The starting design is a 65-residue minibinder that lays two helices against its target, an NAD(P)-binding domain-containing protein from Bacteroidota.

Target sequence: MKTNIQTIAVLGGGGRTGQYLIQQLLNKGLKLRVLLRNPENFQFENPLIEIIKGDAADLHTIRNLLTDCNAVISTIGQRPGEQLIARQATENILKVMSADEIKRYILVAGINIDTPSDQKGQSTLIATNWMKENYPEIQTDRQNAYTLLTQSQADWTMVRVPMIEFSAQKTEIAVDLADCPGQQITAGNIASFLIAQLSDTRFYHKSPFISNI

Starting binder: MSDFELSSSDFEFLLAFMEFDMELNKKGIKNKDLTPEQRKKRKKMKKFAFNYLNIDDDDEDLDFL

A model of the two together, with the target as the first chain:
Amino acid sequence: MKTNIQTIAVLGGGGRTGQYLIQQLLNKGLKLRVLLRNPENFQFENPLIEIIKGDAADLHTIRNLLTDCNAVISTIGQRPGEQLIARQATENILKVMSADEIKRYILVAGINIDTPSDQKGQSTLIATNWMKENYPEIQTDRQNAYTLLTQSQADWTMVRVPMIEFSAQKTEIAVDLADCPGQQITAGNIASFLIAQLSDTRFYHKSPFISNI
Amino acid sequence: MSDFELSSSDFEFLLAFMEFDMELNKKGIKNKDLTPEQRKKRKKMKKFAFNYLNIDDDDEDLDFL
Repeated sequence: MKTNIQTIAVLGGGGRTGQYLIQQLLNKGLKLRVLLRNPENFQFENPLIEIIKGDAADLHTIRNLLTDCNAVISTIGQRPGEQLIARQATENILKVMSADEIKRYILVAGINIDTPSDQKGQSTLIATNWMKENYPEIQTDRQNAYTLLTQSQADWTMVRVPMIEFSAQKTEIAVDLADCPGQQITAGNIASFLIAQLSDTRFYHKSPFISNI
Repeated sequence: MSDFELSSSDFEFLLAFMEFDMELNKKGIKNKDLTPEQRKKRKKMKKFAFNYLNIDDDDEDLDFL
């Protein structure tokens, strides 16, 4: 049974893409619980936002973050040389979602993750192989996070994005399950698509590629 | 202002860089074996590759728009 989504847990909201997501969520009047490692740099002041200070690797932080939330949206990225975060954050989120009976999980990922539905074209394969060769630990961590999603009971959608242009522009996009259809996407389009997934069931347990047309 | 407005020719150059970079790795050619100009070009293209693969790397002006 679907319920109205009124409170969203947001991870990565302090990042370059996440800021566009926060703005569009606020424009829709949604309540947000936003995880921030460093809240002092966060520029949004809005009564709809509750800030949770902490790290996604900490299970207790994730329990606090997801309290009274109906859905989870994540734009968490990885920095080279820092603790690998994809698997650990996904594991923590899924555990809390199961315990708290939260079903909807929407996340952004790179084009480098492999899925059984893929028919990756040459450009997507080149980028995937470059990642595997230069950053094999990050690649493996991201692939492990995907495996956890597929083994879970969550209604997850993993949105795979190419090169990000950090602008608010919203235009028509292409969506494809087998290969990335284009070279780039605006952060505004990413945010719009993620928010649309809150009520769209077409991509449950799927990993669409999206791009600007 | 976005640093990552990528033309079709810039994208083709990025793909060519990625293939070339993997060939250097296979040959055991390390950063120290490159000229200063080659190292600078490699570093610049690596930042575009990071954006393409959603890796947050430092530091320079490209990451703060």

The binder's first helix runs along a target helix, with F11, L15, M18 and M22 covering the stretch from target S123 to E133. From the second helix, binder A49 and L53 meet target W130, while F48 and Y52 reach a target loop at M163. The structures are computer models, and the effects on binding are estimates that no experiment has tested.

## Round 1: M22K and L53V

Together, M22K and L53V are predicted to be strongly deleterious. Binder M22 lies across target N129, W130 and E133, and L53 nestles against target A127, W130 and M131. The variant has no reliable placement, so its contacts cannot be read. Adding charge and shortening a hydrophobic side chain could each disturb the packing around W130.

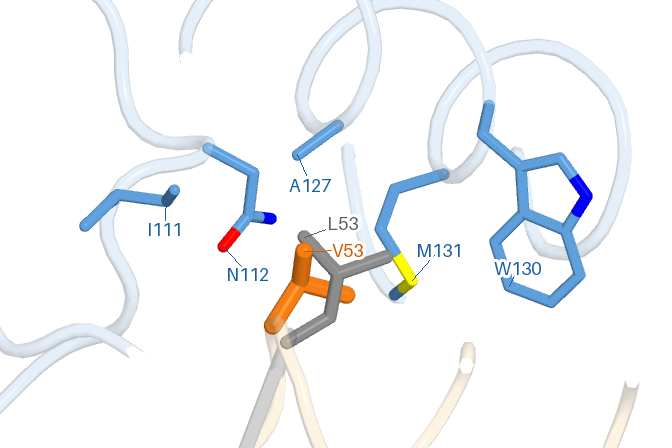
L53V near target A127, W130 and M131, with the old side chain gray, the new one orange and target residues blue. Only one of the repeated predictions is pictured each time, with dashes for its possible hydrogen bonds; the text counts only contacts that most of the models share.

## Round 2: S2F and F50Y

The prediction for S2F with F50Y is neutral. Neither residue at binder position 2 holds a steady contact. Tyrosine 50 keeps phenylalanine's contacts with target P80 and Y135, reaches M131 and I138, and hydrogen-bonds to the Q78 backbone. These extra contacts bring the pair no clear advantage, and the starting design stays.

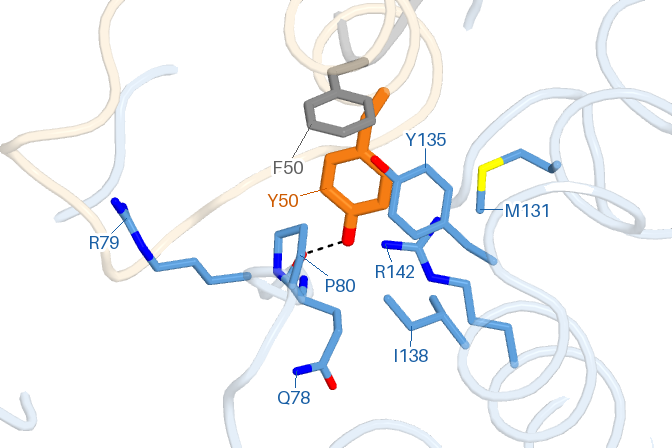
F50Y among target Q78, P80, M131, Y135 and I138.

## Round 3: M18D and F50W

Combining M18D with F50W is predicted to be severely deleterious. No dependable pose emerges. Binder M18 normally sits against target I126, A127 and W130, a nonpolar patch where aspartate would probably be costly to bury. Tryptophan also adds bulk beside target P80 and Y135, so either replacement could contribute.

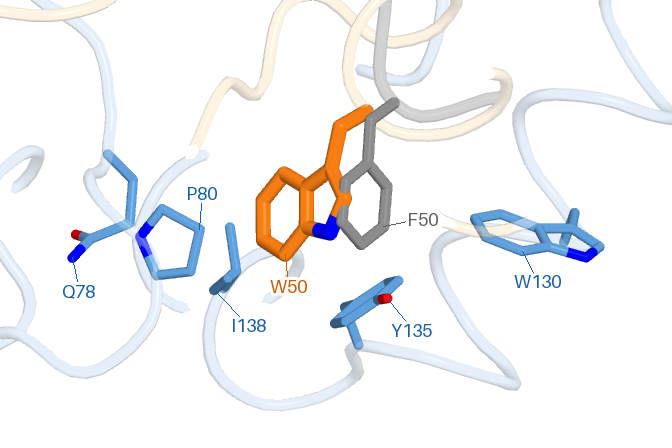
F50W with target P80, W130 and Y135.

## Round 4: E5K and L15I

E5K and L15I are jointly predicted to be beneficial. Binder E5 sits near the similarly charged target E165, and lysine removes that pairing without forming a steady contact. Isoleucine 15 touches target S123 and I126, as leucine does. Elsewhere, binder L14, L53 and D56 gain contacts with target M163, I111 and G77, respectively.

Relief of charge repulsion is plausible, although neither replacement is tested alone. Both enter the best design so far.

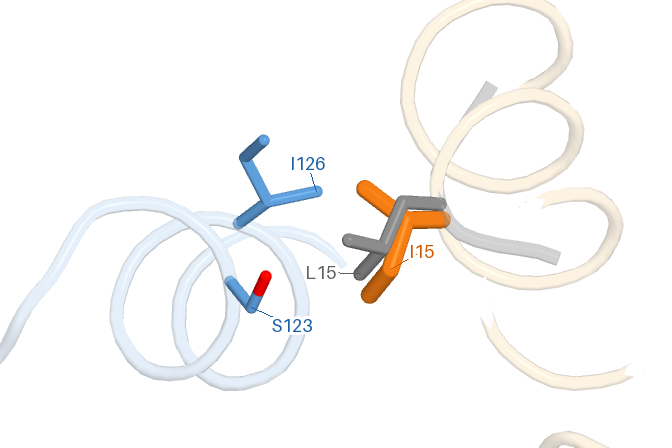
L15I beside target S123 and I126.

## Round 5: M18I

On its own, M18I has a strongly deleterious predicted effect. Methionine rests against target A127 and W130, whereas the isoleucine variant finds no trustworthy pose. Both side chains are hydrophobic, which points to shape: a flexible, unbranched chain may fit where one branched near the backbone cannot.

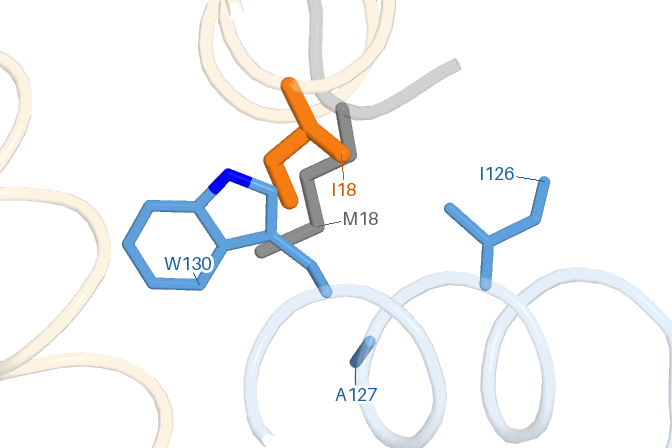
M18I facing target I126, A127 and W130.

## Round 6: F50L

F50L is predicted to be beneficial. Phenylalanine touches target P80 and Y135, while leucine keeps Y135 and trades P80 for W130. The binder shifts, bringing the backbones of its F4 and L6 into hydrogen bonds with target Q184. Some interactions disappear, including binder L14 against target M163.

The smaller side chain may allow a better overall seating. F50L joins E5K and L15I in the best design so far.

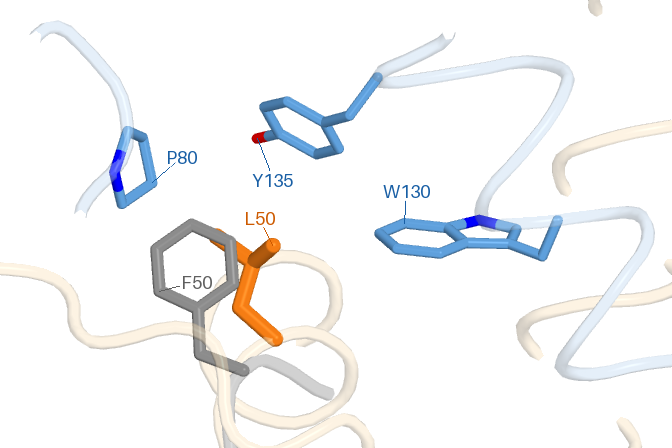
F50L with target P80, W130 and Y135.

## Round 7: S7Y

Modeling predicts S7Y to be deleterious. Binder S7 only grazes target Q183, and tyrosine finds no steady partner. Binder F4 loses its hydrogen bond to target Q184, and L6 leaves target M163. Despite new backbone bonds from binder L53 and N54 to target R142, the bulky ring seems to cost more by unsettling the N-terminal loop.

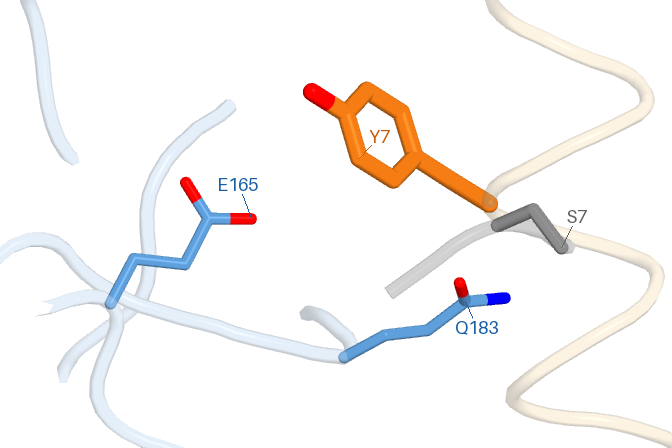
S7Y near target E165 and Q183.

## Round 8: N54F

N54F comes out neutral in the prediction. Binder N54 hydrogen-bonds to the backbone of target V161 and P162 and touches I164. In a shifted pose, phenylalanine instead meets target N112, A127, W130 and M131, and its backbone bonds to R142. The new packing may offset lost interactions, including binder F4's bond to target Q184. Asparagine is retained.

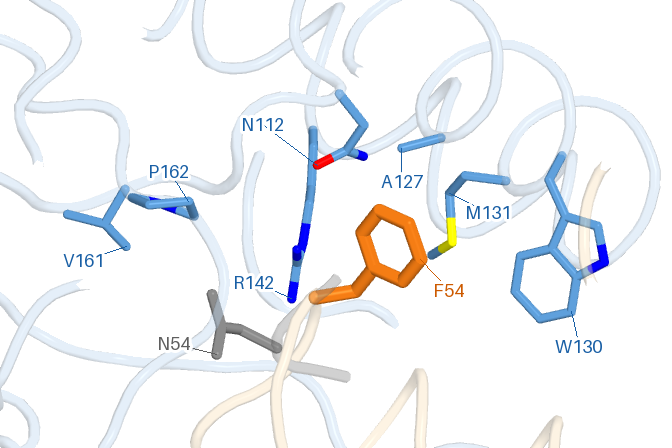
N54F among target A127, W130, M131, V161 and P162.

## Round 9: Y52E

For Y52E, the predicted effect is sharply deleterious. Binder Y52 fits against target I111, A127 and M163 and shares a backbone hydrogen bond with M163. Glutamate keeps only the packing against M163, and the binder shifts, losing N-terminal contacts. A charged, smaller side chain is probably a poor substitute for a ring among these nonpolar residues.

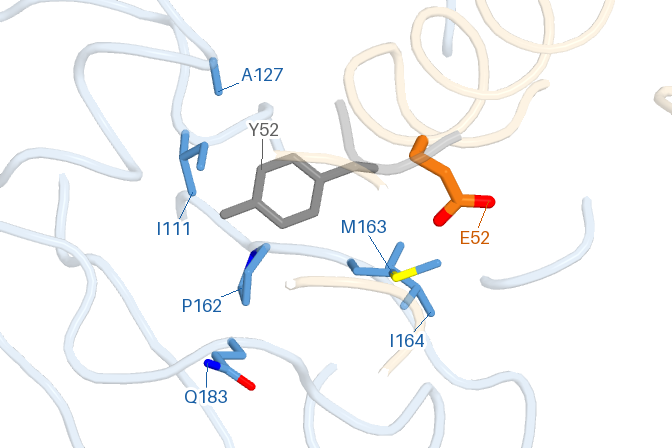
Y52E with target I111, A127, P162 and M163.

## Round 10: F4H and D21L

F4H paired with D21L is predicted to be highly deleterious. The model cannot place this variant with confidence. Binder F4 leans on target M163, and histidine offers a more polar ring. Binder D21 hydrogen-bonds to target W130, which a leucine side chain cannot do. Either change might explain the result.

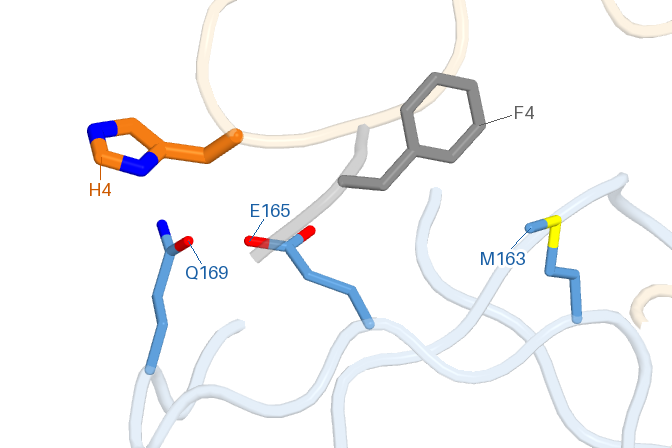
F4H near target M163 and E165, with the variant laid onto the earlier design's pose.

## Round 11: N54E

The models predict a large deleterious effect for N54E. Glutamate gives up asparagine's bonds to the target V161 and P162 backbone. It forms a salt bridge with target R142, bonds to the Q78 backbone and touches M131 and I138. The pose shifts, and binder F4 and L6 lose their bonds to target Q184.

Phenylalanine also shifts the pose, so movement alone cannot explain the outcome. Glutamate may offer less compensating nonpolar packing, with a partly buried charge that the salt bridge does not repay.

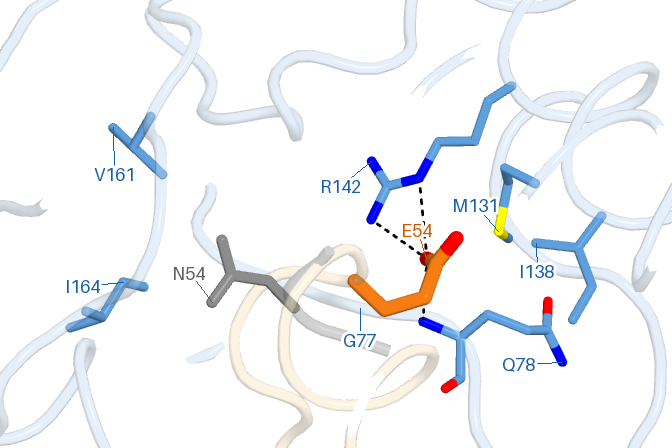
N54E among target Q78, M131, I138, R142 and V161.

## Round 12: N25G and F48H

Made together, N25G and F48H are predicted to be deleterious. Binder N25 touches target E133, and F48 touches target M163, but neither new residue holds a steady contact. Glycine may also loosen the first helix. With both contacts gone, along with binder F4's bond to target Q184, the cost cannot be assigned to one replacement.

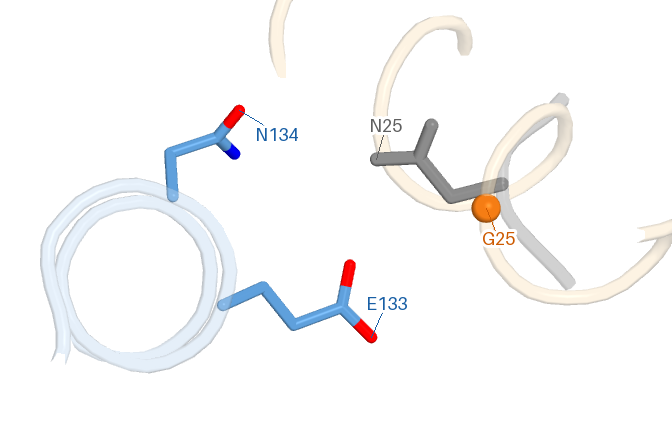
N25G beside target E133 and N134.

## Round 13: M22Y and N51W

A strongly deleterious effect is predicted for M22Y with N51W. Tyrosine 22 keeps methionine's contacts with target N129 and E133 but loses W130. Tryptophan 51 touches target M163, as asparagine does, while binder L53 loses target A127. The larger rings may disrupt the close fit along the target helix, though their effects are not separated.

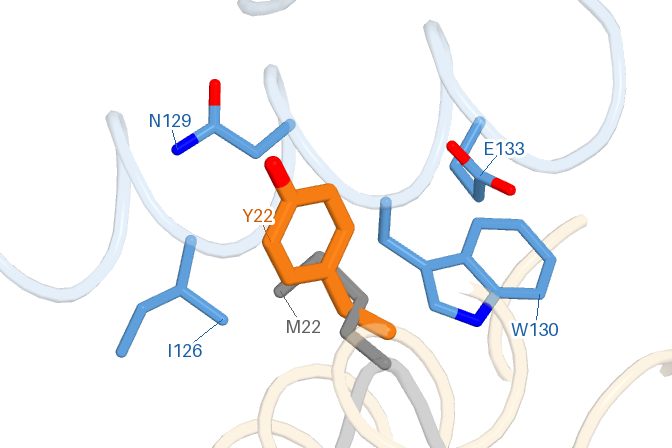
M22Y with target N129, W130 and E133.

## Round 14: F11Q

F11Q is predicted to be markedly deleterious. Binder F11 rests against target S123 and Q183. Glutamine leaves S123 and touches M163, Q183 and Q184 in a shifted pose, where binder F4 and L6 no longer bond to Q184. Although its neighbors are polar, the phenyl ring probably supplies a broad surface that steadies this end of the binder.

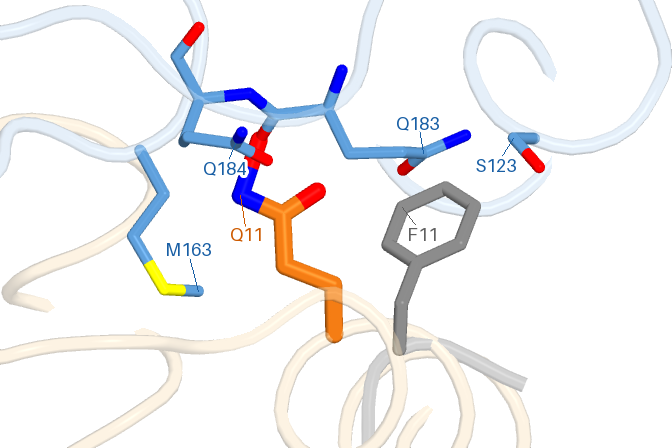
F11Q among target S123, M163, Q183 and Q184.

## Round 15: F17I and L53Q

The pair F17I and L53Q is predicted to be severely deleterious. No convincing pose remains. Binder F17 only brushes target W130, whereas L53 is surrounded by target N112, A127, W130 and M131. Putting a polar amide in that largely nonpolar site is the likelier problem, but F17I could also matter, perhaps through the binder's own fold.

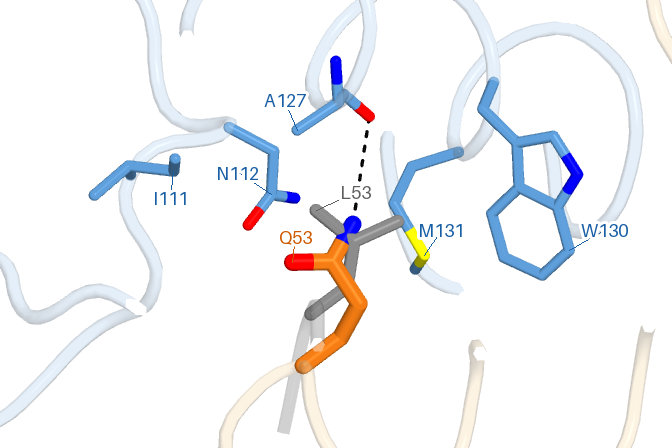
L53Q with target N112, A127, W130 and M131.

## Round 16: F4K and N54W

In combination, F4K and N54W are predicted to be deleterious. Lysine 4 loses phenylalanine's contact with target M163 and the backbone bond to Q184, and only skims E165. Tryptophan 54 exchanges asparagine's hydrogen bonds for one to the target I76 backbone, touching T17, T75, V108, V161 and I164 as the pose shifts. That packing may not make up for the loosened N-terminus, though neither replacement is isolated.

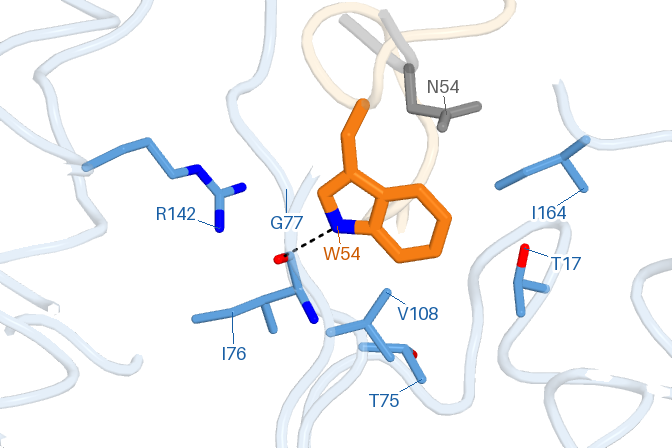
N54W among target T17, T75, I76, V108 and I164.

## Round 17: M22K

M22K alone is predicted to be strongly deleterious. Where methionine lies across target N129, W130 and E133, lysine makes only faint contact with the first two and no salt bridge to E133. As with tyrosine here, close packing against W130 is lost, suggesting that this contact matters. M22K could therefore account for much of the result in round 1, leaving L53V's effect unknown.

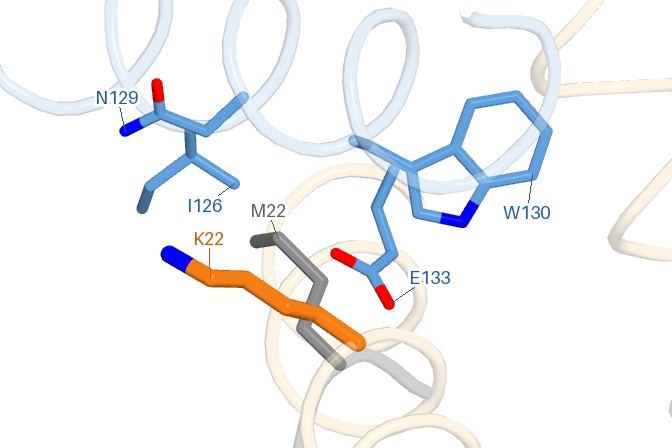
M22K beside target N129, W130 and E133.

## Round 18: D3N and D58T

The prediction for D3N with D58T is beneficial. Both sit at the fringe: binder position 3 moves from grazing target F166 to grazing E165 and S167, and position 58 stays lightly against target R79. Binder S7 gains a backbone hydrogen bond to target Q183, and N54 gains one to the target I164 backbone.

Removing two negative charges from an acidic binder may help, but the contacts at these positions do not explain the gain. Both replacements are kept.

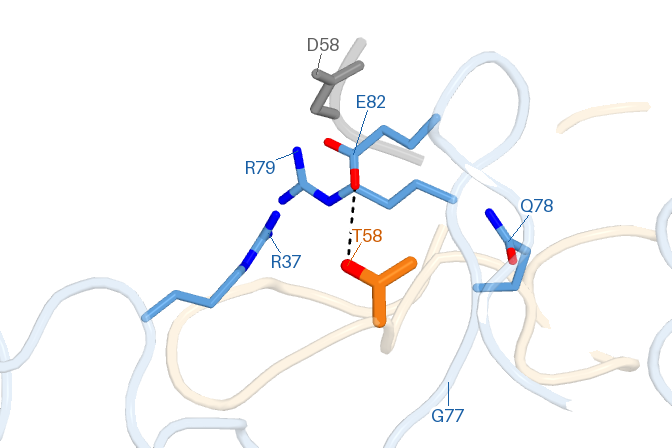
D58T near target Q78, R79 and E82, with the old binder laid onto the new pose.

## What the target favors

The best design overall carries D3N, E5K, L15I, F50L and D58T. It has a confidently modeled interface and is predicted to bind far better than the starting design.

Final binder: MSNFKLSSSDFEFLIAFMEFDMELNKKGIKNKDLTPEQRKKRKKMKKFALNYLNIDDTDEDLDFL

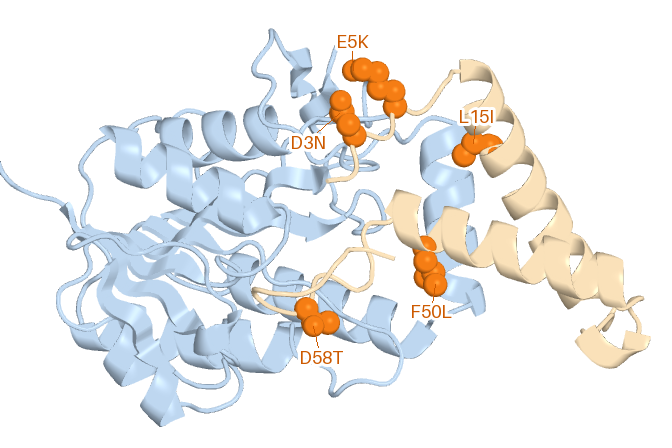
The final complex, with the target pale blue, the binder pale orange and side chains that differ from the start as orange spheres.

The predictions favor close hydrophobic packing around target W130. Binder positions 18 and 22 suit flexible methionines, and leucine is preferred to phenylalanine at 50. Keeping L53 and the hydrogen-bonding D21 looks prudent, although each is changed only as part of a pair.

Aromatic rings are favored at binder 52, against target I111 and M163, and at 11, against target S123 and Q183. Paired replacements tentatively support F4 and F48 beside target M163. The binder's N-terminal loop appears best with a small residue at 7 and its backbone bonded to target Q183 and Q184. Position 54 accepts asparagine or, in another pose, phenylalanine.

The models argue against charge at binder 22, 52 and 54, isoleucine at 18, glutamine at 11 and, less certainly, acidic residues near target E165. Above all, they favor preserving the fit of the hydrophobic core over adding an isolated hydrogen bond or salt bridge.